# A nanobody against a cadherin domain of human protocadherin Fat 4

Target, a cadherin domain of human protocadherin Fat 4: FISQNALAADPSAVIGSVLTTIMAADPDEGANGEIEYEIINGDTDTFIVDRYSGDLRVASALVPSQLIYNLIVSATDLGPERRKSTTELTIILQGLDGPVF

Starting binder, a nanobody (VHH) of 124 residues: ELQLVESGGGLVQAGGSLTVSCAASGRTISTYSMGWSRQAPGKERELVAGIDRDGSTFYADSVKGRFTISRDNAKNTLYLQMNSLKPEDTAMYYCAAFLFTRTRGGIIAIVLYWGQGTQVTVSG

The site lies mainly on the target's strands. The binder's CDR3 runs along one of them, its I107, A109 and V111 forming backbone hydrogen bonds with target A25, M23 and T21, respectively. CDR3 side chains reach across to target N5 and the strand from S85 to L89, while the framework rests against target M23 and nearby loops.

Residues are numbered sequentially along each chain, not by an antibody scheme. All structures and binding outcomes here are computed, and none is measured.

## F58Y/G105T/A109T

With F58Y/G105T/A109T, the binder is predicted to bind far less tightly than the start, which remains the working design. Originally, binder F58 grazes target A25, G105 lies loosely near target R83 and S85, and A109 pairs with the backbone of target M23. The candidate has no reliable pose. Added bulk may crowd the paired strand, but no single mutation can be blamed.

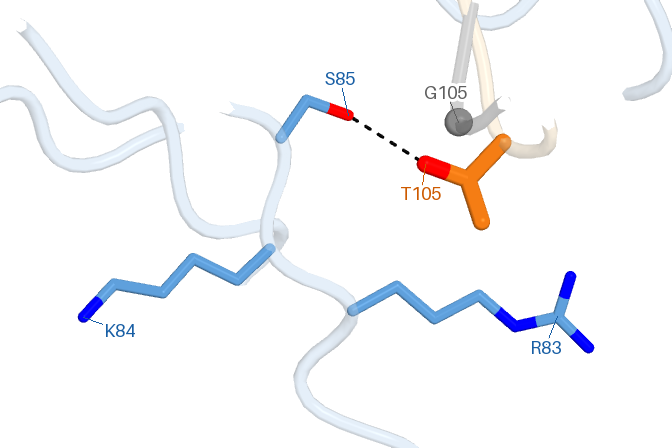
G105T beside target R83, K84 and S85, with the old side chain in gray, the new one in orange and target residues in blue. Each close-up shows one of several predicted models, with close polar atoms joined by dashes; some don't hold up in repeat predictions, and the text doesn't count them.

## R104W

The predicted outcome of R104W is a less stable complex, and the mutation is dropped. Binder R104 only brushes target R83, and tryptophan finds no lasting partner. Contacts appear elsewhere, including binder I108 against target A75, so the contacts do not explain the loss.

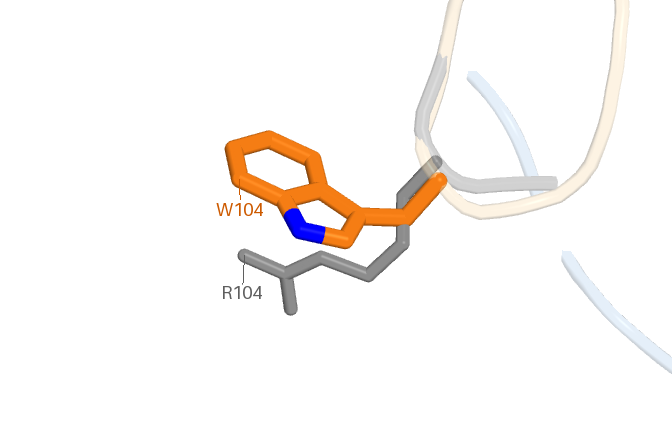
R104W, with no target residue close enough to be drawn.

## T101S/G105H/I110F/V111F

Introducing T101S/G105H/I110F/V111F is expected to raise binding, and this candidate becomes the working design. Binder F110 keeps the isoleucine's contacts with target N5, T20 and L89 and extends to I22, V73 and T87, suggesting that the ring fills a largely hydrophobic patch more completely. Binder F111 preserves the backbone bonds while its packing moves from target T21 to M23.

Binder H105 now leans on target R83, and S101 keeps the hydrogen bonds to target N5 and T87. The framework loses some packing but gains a salt bridge from K64 to target D28. The aromatic rings are a plausible source of the gain, though none of the mutations is isolated.

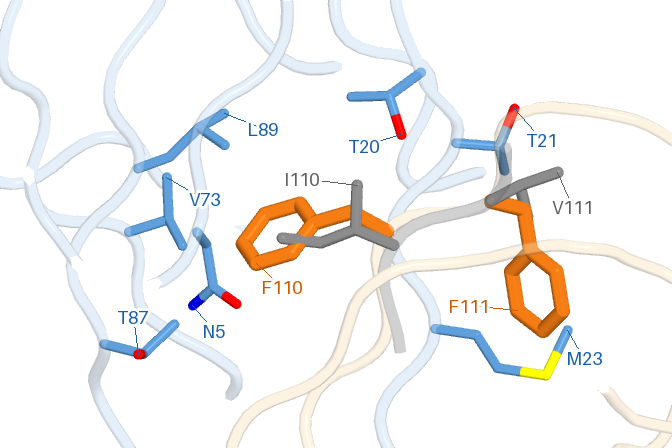
I110F and V111F among target N5, T20, T21, M23, V73, T87 and L89.

## L112D

With L112D, the modelled binder holds the target less tightly, so leucine stays. Binder L112 sits against target L7, which aspartate hardly reaches, and binder F110 also loses its contact with target T20. The likely cost is trading hydrophobic packing for a charge beside a nonpolar side chain.

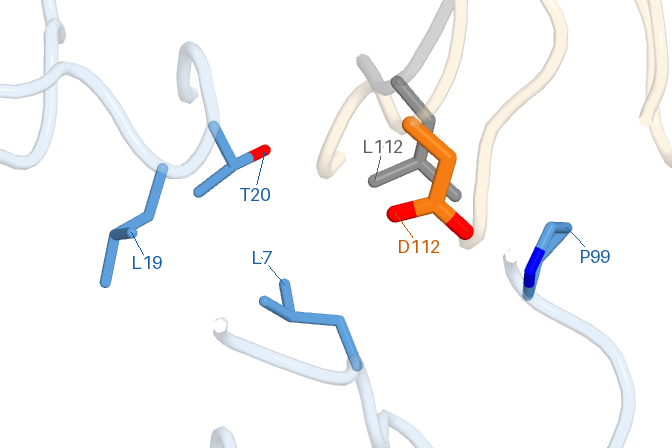
L112D near target L7, L19, T20 and P99.

## R27H/T103H/A109R

The computed outcome of R27H/T103H/A109R is a greatly destabilized complex, and the working design stands. In that design, binder R27 hydrogen-bonds to the backbone of target D97, T103 to target S85, and A109 to the backbone of target M23. The candidate cannot be placed with confidence. A long, charged side chain may fit poorly in the paired strand, although losing the other hydrogen bonds could matter too.

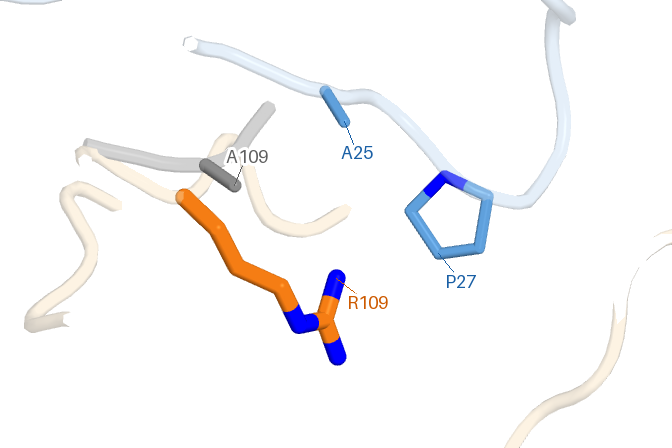
A109R near target A25 and P27, with the old binder laid onto the new pose.

## H105T/I107L/F111P

Introducing H105T/I107L/F111P is predicted to lower binding sharply, and the candidate is set aside. No dependable pose emerges. Beforehand, binder H105 contacts target R83, I107 pairs with target A25, and the F111 backbone bonds to target T20 and T21. Proline is the chemical suspect, since it lacks an amide hydrogen and tends to disrupt strand pairing. It also removes the ring that covers target M23.

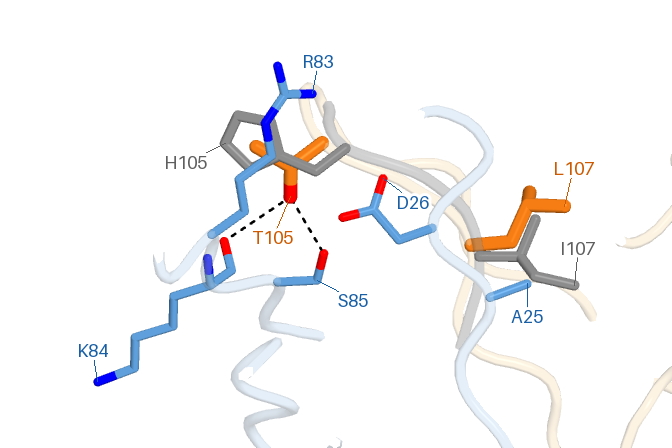
H105T and I107L beside target A25, D26, R83, K84 and S85.

## T103L/H105D/I107L/A109M

With T103L/H105D/I107L/A109M, predicted binding is weaker, and nothing is carried forward. Binder L107 and M109 retain their backbone pairing and lie against target P27 and M23, respectively, but the pose shifts. The binder's L103 side chain cannot hydrogen-bond to target S85, D105 makes only glancing contact with target R83, and S101 loses its bond to target T87. Strand pairing seems insufficient when the neighboring part of CDR3 loosens.

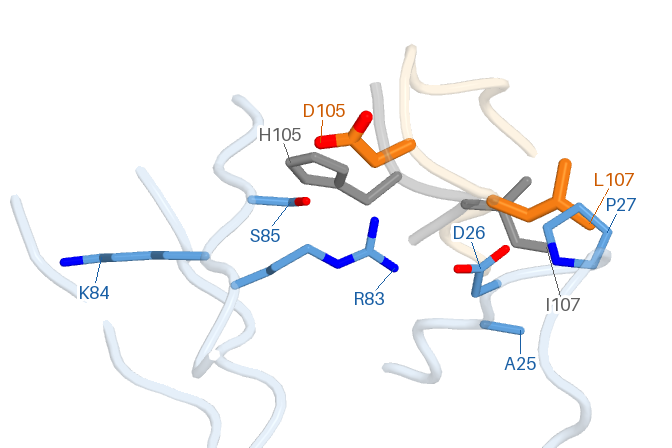
I107L and H105D with target A25, D26, P27, R83, K84 and S85.

## T31L/Y32I/H105T/Y113H

The modelled outcome of T31L/Y32I/H105T/Y113H is a slightly less stable complex, so the working design is unchanged. The CDR1 mutations give up packing on target F101 and P99, and binder H113 lacks the tyrosine's hydrogen bond to the backbone of target D97. Binder T105 exchanges contact with target R83 for hydrogen bonds to target S85 and the P27 backbone, which may partly offset those losses.

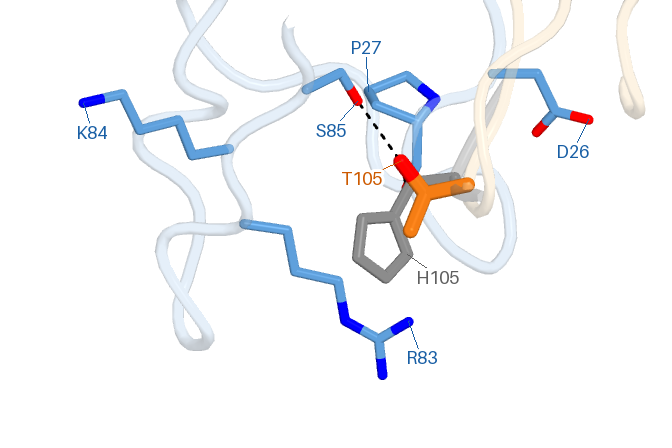
H105T beside target D26, P27, R83, K84 and S85.

## R53T/L99F/S101A/L112N

Introducing R53T/L99F/S101A/L112N is expected to lower binding greatly, and the mutations are discarded. In the working design, binder R53 has no stable partner, but L99 contacts target N5, A6 and P99, S101 hydrogen-bonds to target N5 and T87, and L112 meets target L7. The candidate enlarges one leucine, makes the other polar and removes the serine hydroxyl. Its pose is too uncertain to show which change matters most.

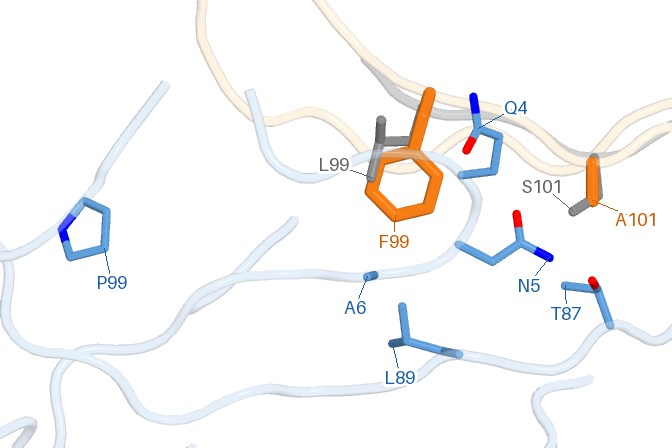
L99F and S101A among target Q4, N5, A6, T87, L89 and P99.

## I107W

With I107W, the binder is predicted to bind more tightly, making this the working design. Binder W107 keeps the backbone bond to target A25 and spreads its packing from A25 alone to M23 and A24 as well. Binder I108 gains contact with target A75, while K64 loses its salt bridge to target D28. The broad indole probably helps by covering more of the paired strand.

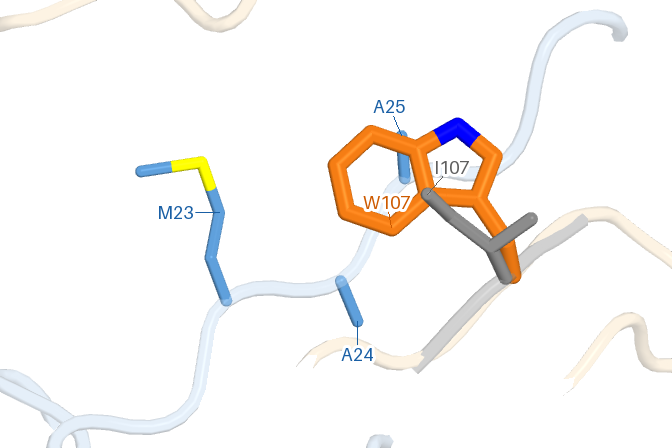
I107W against target M23, A24 and A25.

## F98G/S101T/W107I

The computed outcome of F98G/S101T/W107I is a more stable complex, and all three mutations enter the working design. Binder position 107 returns to isoleucine, keeping its backbone bond but giving up the indole's packing. The restored binder T101 touches target N5 and T87 without the serine's hydrogen bonds. Binder position 98 has no persistent target contact before or after.

These local contacts do not explain the gain. Elsewhere, binder S37, E44 and F58 pick up target M23, Y52 and A25, respectively. Removing the F98 ring may let the nanobody body settle differently, but F98G is not tested alone.

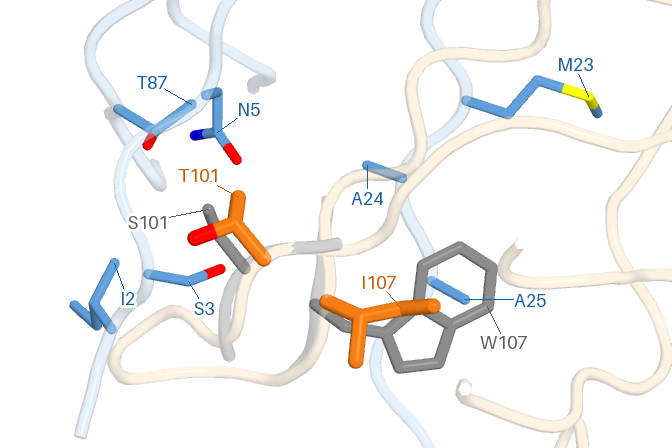
W107I and S101T with target I2, S3, N5, M23, A24, A25 and T87.

## T103Q/H105T/A109P/L112D

Introducing T103Q/H105T/A109P/L112D lowers predicted binding steeply, and the candidate is not kept. It yields no trustworthy pose. Proline at binder position 109 removes the amide hydrogen available for pairing with target M23. L112D, already unfavorable alone, replaces a leucine that now contacts target L7, T20, G98 and P99. The other mutations put contacts with target S85 and R83 at risk, so several causes are plausible.

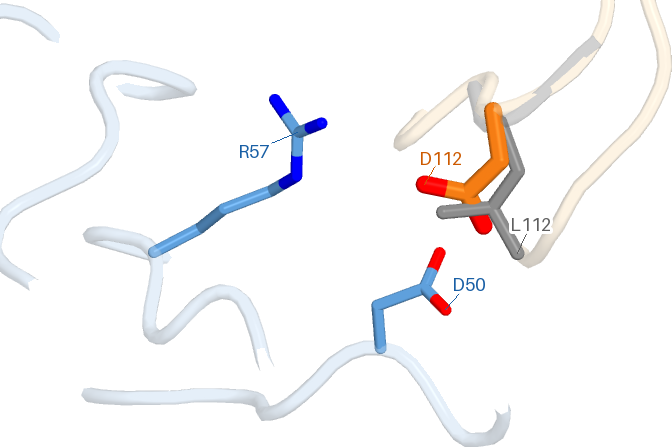
L112D near target D50 and R57, with the old binder laid onto the new pose.

## L99A

With L99A, the binder is expected to bind less tightly, and leucine is retained. Binder L99 rests on target N5, whereas alanine makes no sustained contact. The hydrogen bond from binder T103 to target S85 also disappears, suggesting that leucine both supplies packing and helps position the loop.

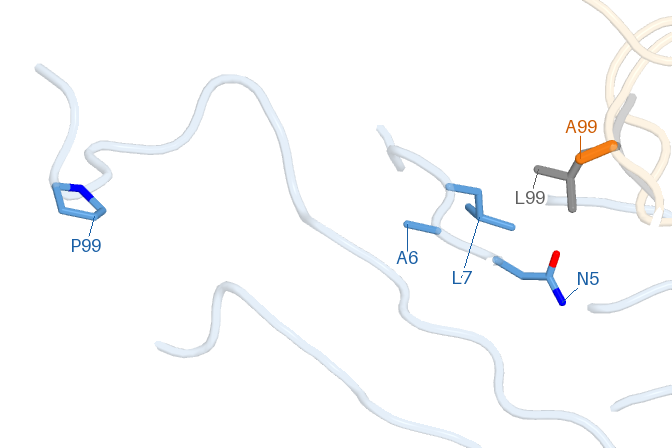
L99A beside target N5, A6, L7 and P99.

## H105T

The predicted outcome of H105T is a complex of about the same stability, and the working design keeps histidine. Binder T105 trades packing on target R83 for a hydrogen bond to target S85, while binder T103 loses its own bond to that serine. The exchange appears even, which suggests that H105T is not the main problem in the earlier combinations containing it.

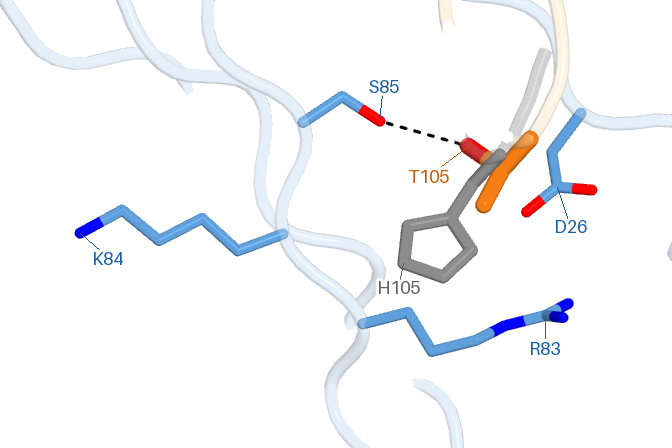
H105T with target D26, R83, K84 and S85.

## R53Y/F100S/I107M

Introducing R53Y/F100S/I107M leaves modelled binding roughly intact, and the mutations are not adopted. Binder R53 and F100 only skim target F101 and N5, respectively, and their replacements engage no further. Binder M107 maintains the backbone bond to target A25, consistent with a pairing that accepts several hydrophobic side chains.

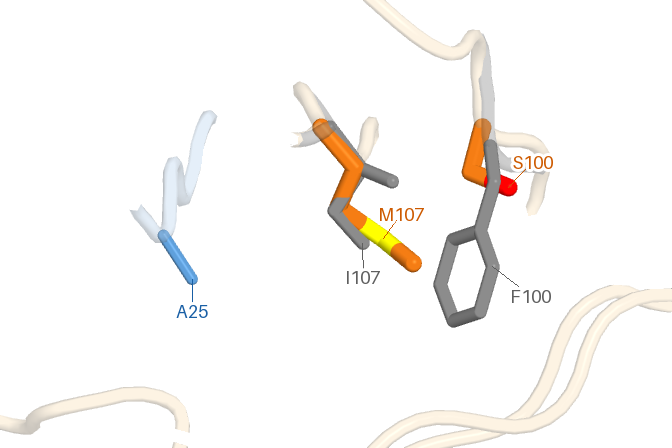
I107M and F100S, shown with target A25.

## R53A/T101L/A109V/F111Y

With R53A/T101L/A109V/F111Y, computed binding is far weaker, and the working design stays. The pose differs, with the strand pairing displaced by two residues: binder V109 pairs with target A25 instead of M23, and binder Y111 with target M23 instead of T21. Binder L101 contacts target F1 and T87, leaving N5, while binder A53 has no steady partner. This alternative register seems a poorer fit, although the mutation that drives it is unresolved.

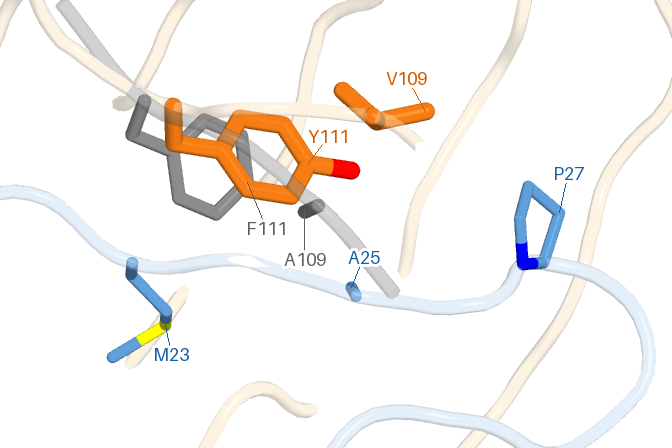
F111Y and A109V near target M23, A25 and P27, with the old binder laid onto the new pose.

## T101Y/H105D/A109Q/F110Y

The modelled outcome of T101Y/H105D/A109Q/F110Y is a much less stable complex, and the candidate is dropped. Its placement is uncertain, so only the old contacts offer clues. F110Y adds a hydroxyl to a ring lying against hydrophobic target I22, V73 and L89. T101Y and A109Q add bulk near target N5 and M23, and H105D removes the ring beside target R83. Any of these could contribute.

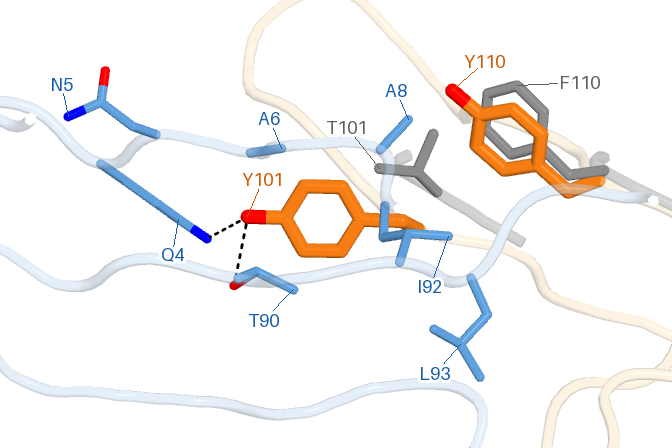
F110Y and T101Y near target Q4, N5, A6, A8, T90, I92 and L93, with the old binder laid onto the new pose.

## Y113N

Introducing Y113N is predicted to leave binding about the same, and tyrosine stays. In this working design, binder Y113 only brushes target D97 and G98, so there is probably little to lose when asparagine fails to reach them. Binder T101 gains a hydrogen bond to target Q4 without an evident net benefit.

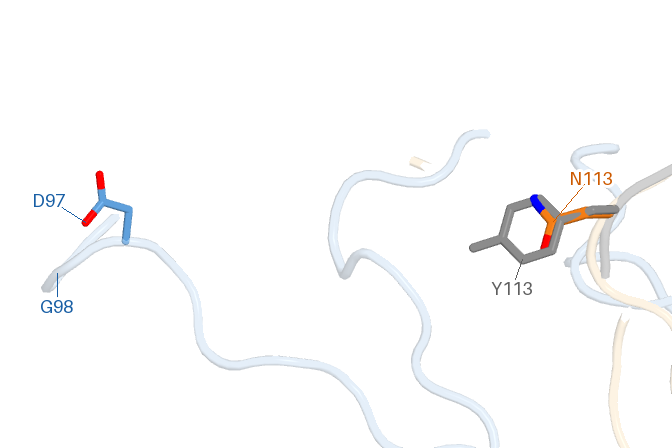
Y113N beside target D97 and G98.

## H105K/I108R/L112F

With H105K/I108R/L112F, the binder is predicted to bind far less tightly, and the working design is kept. No convincing pose is found. H105K places a positive charge where histidine meets target R83, and I108R puts another where isoleucine lies on target S85 and T87. L112F brings a rigid ring to the leucine's place between target L7, T20 and P99. Repulsion and crowding are both possible, and their effects cannot be separated.

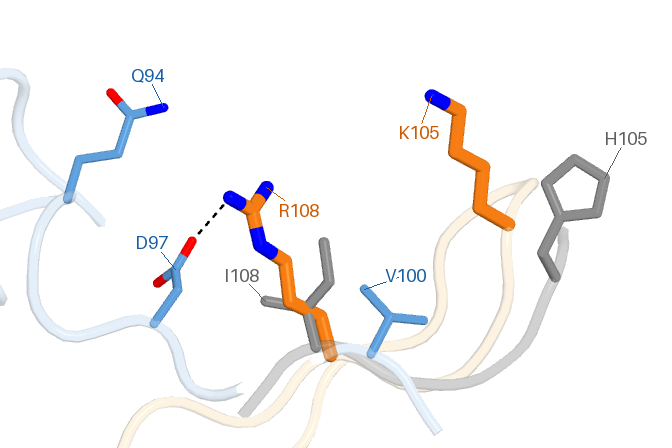
I108R and H105K near target Q94, D97 and V100, with the old binder laid onto the new pose.

## The resulting design

The best design overall is the candidate produced by F98G/S101T/W107I. It differs from the start by F98G/G105H/I110F/V111F and is predicted to bind far better, with a confidently modelled interface.

Final sequence: ELQLVESGGGLVQAGGSLTVSCAASGRTISTYSMGWSRQAPGKERELVAGIDRDGSTFYADSVKGRFTISRDNAKNTLYLQMNSLKPEDTAMYYCAAGLFTRTRHGIIAFFLYWGQGTQVTVSG

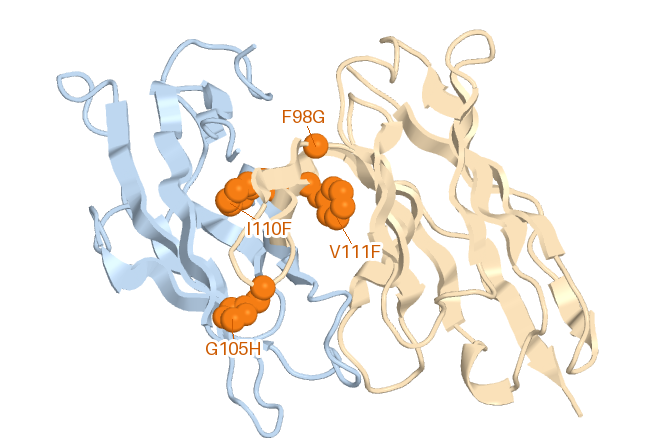
The whole final complex, with the target in pale blue, the binder in pale orange and side chains that differ from the start as orange spheres.

## What this target wants from a binder

The predictions favor a CDR3 strand whose positions 107, 109 and 111 pair with target A25, M23 and T21. Binder position 107 accepts isoleucine or methionine, and tryptophan improves predicted binding on its own, though it is untested alongside G98. Alanine is the safest choice at binder position 109: every candidate replacing it fares worse, always with other mutations present.

Around that strand, the predictions favor hydrophobic packing, with binder F110 over target I22, V73 and L89, binder F111 on target M23, and binder I108 on target S85 and T87. Single mutations support keeping binder L99 against target N5 and binder L112 against target L7. Small hydroxyl-bearing side chains suit binder positions 101 and 103, and histidine or threonine serves at 105. The support for binder G98 and both phenylalanines comes only from combinations, while positions 53, 100 and 113 appear more tolerant.

The predictions argue against shortening binder L99 to alanine, or placing aspartate at 112 or tryptophan at 104. With less certainty about individual causes, they also disfavor proline in the paired strand, bulk at 101, 103 or 109, and added charge or polarity at 108 and 110.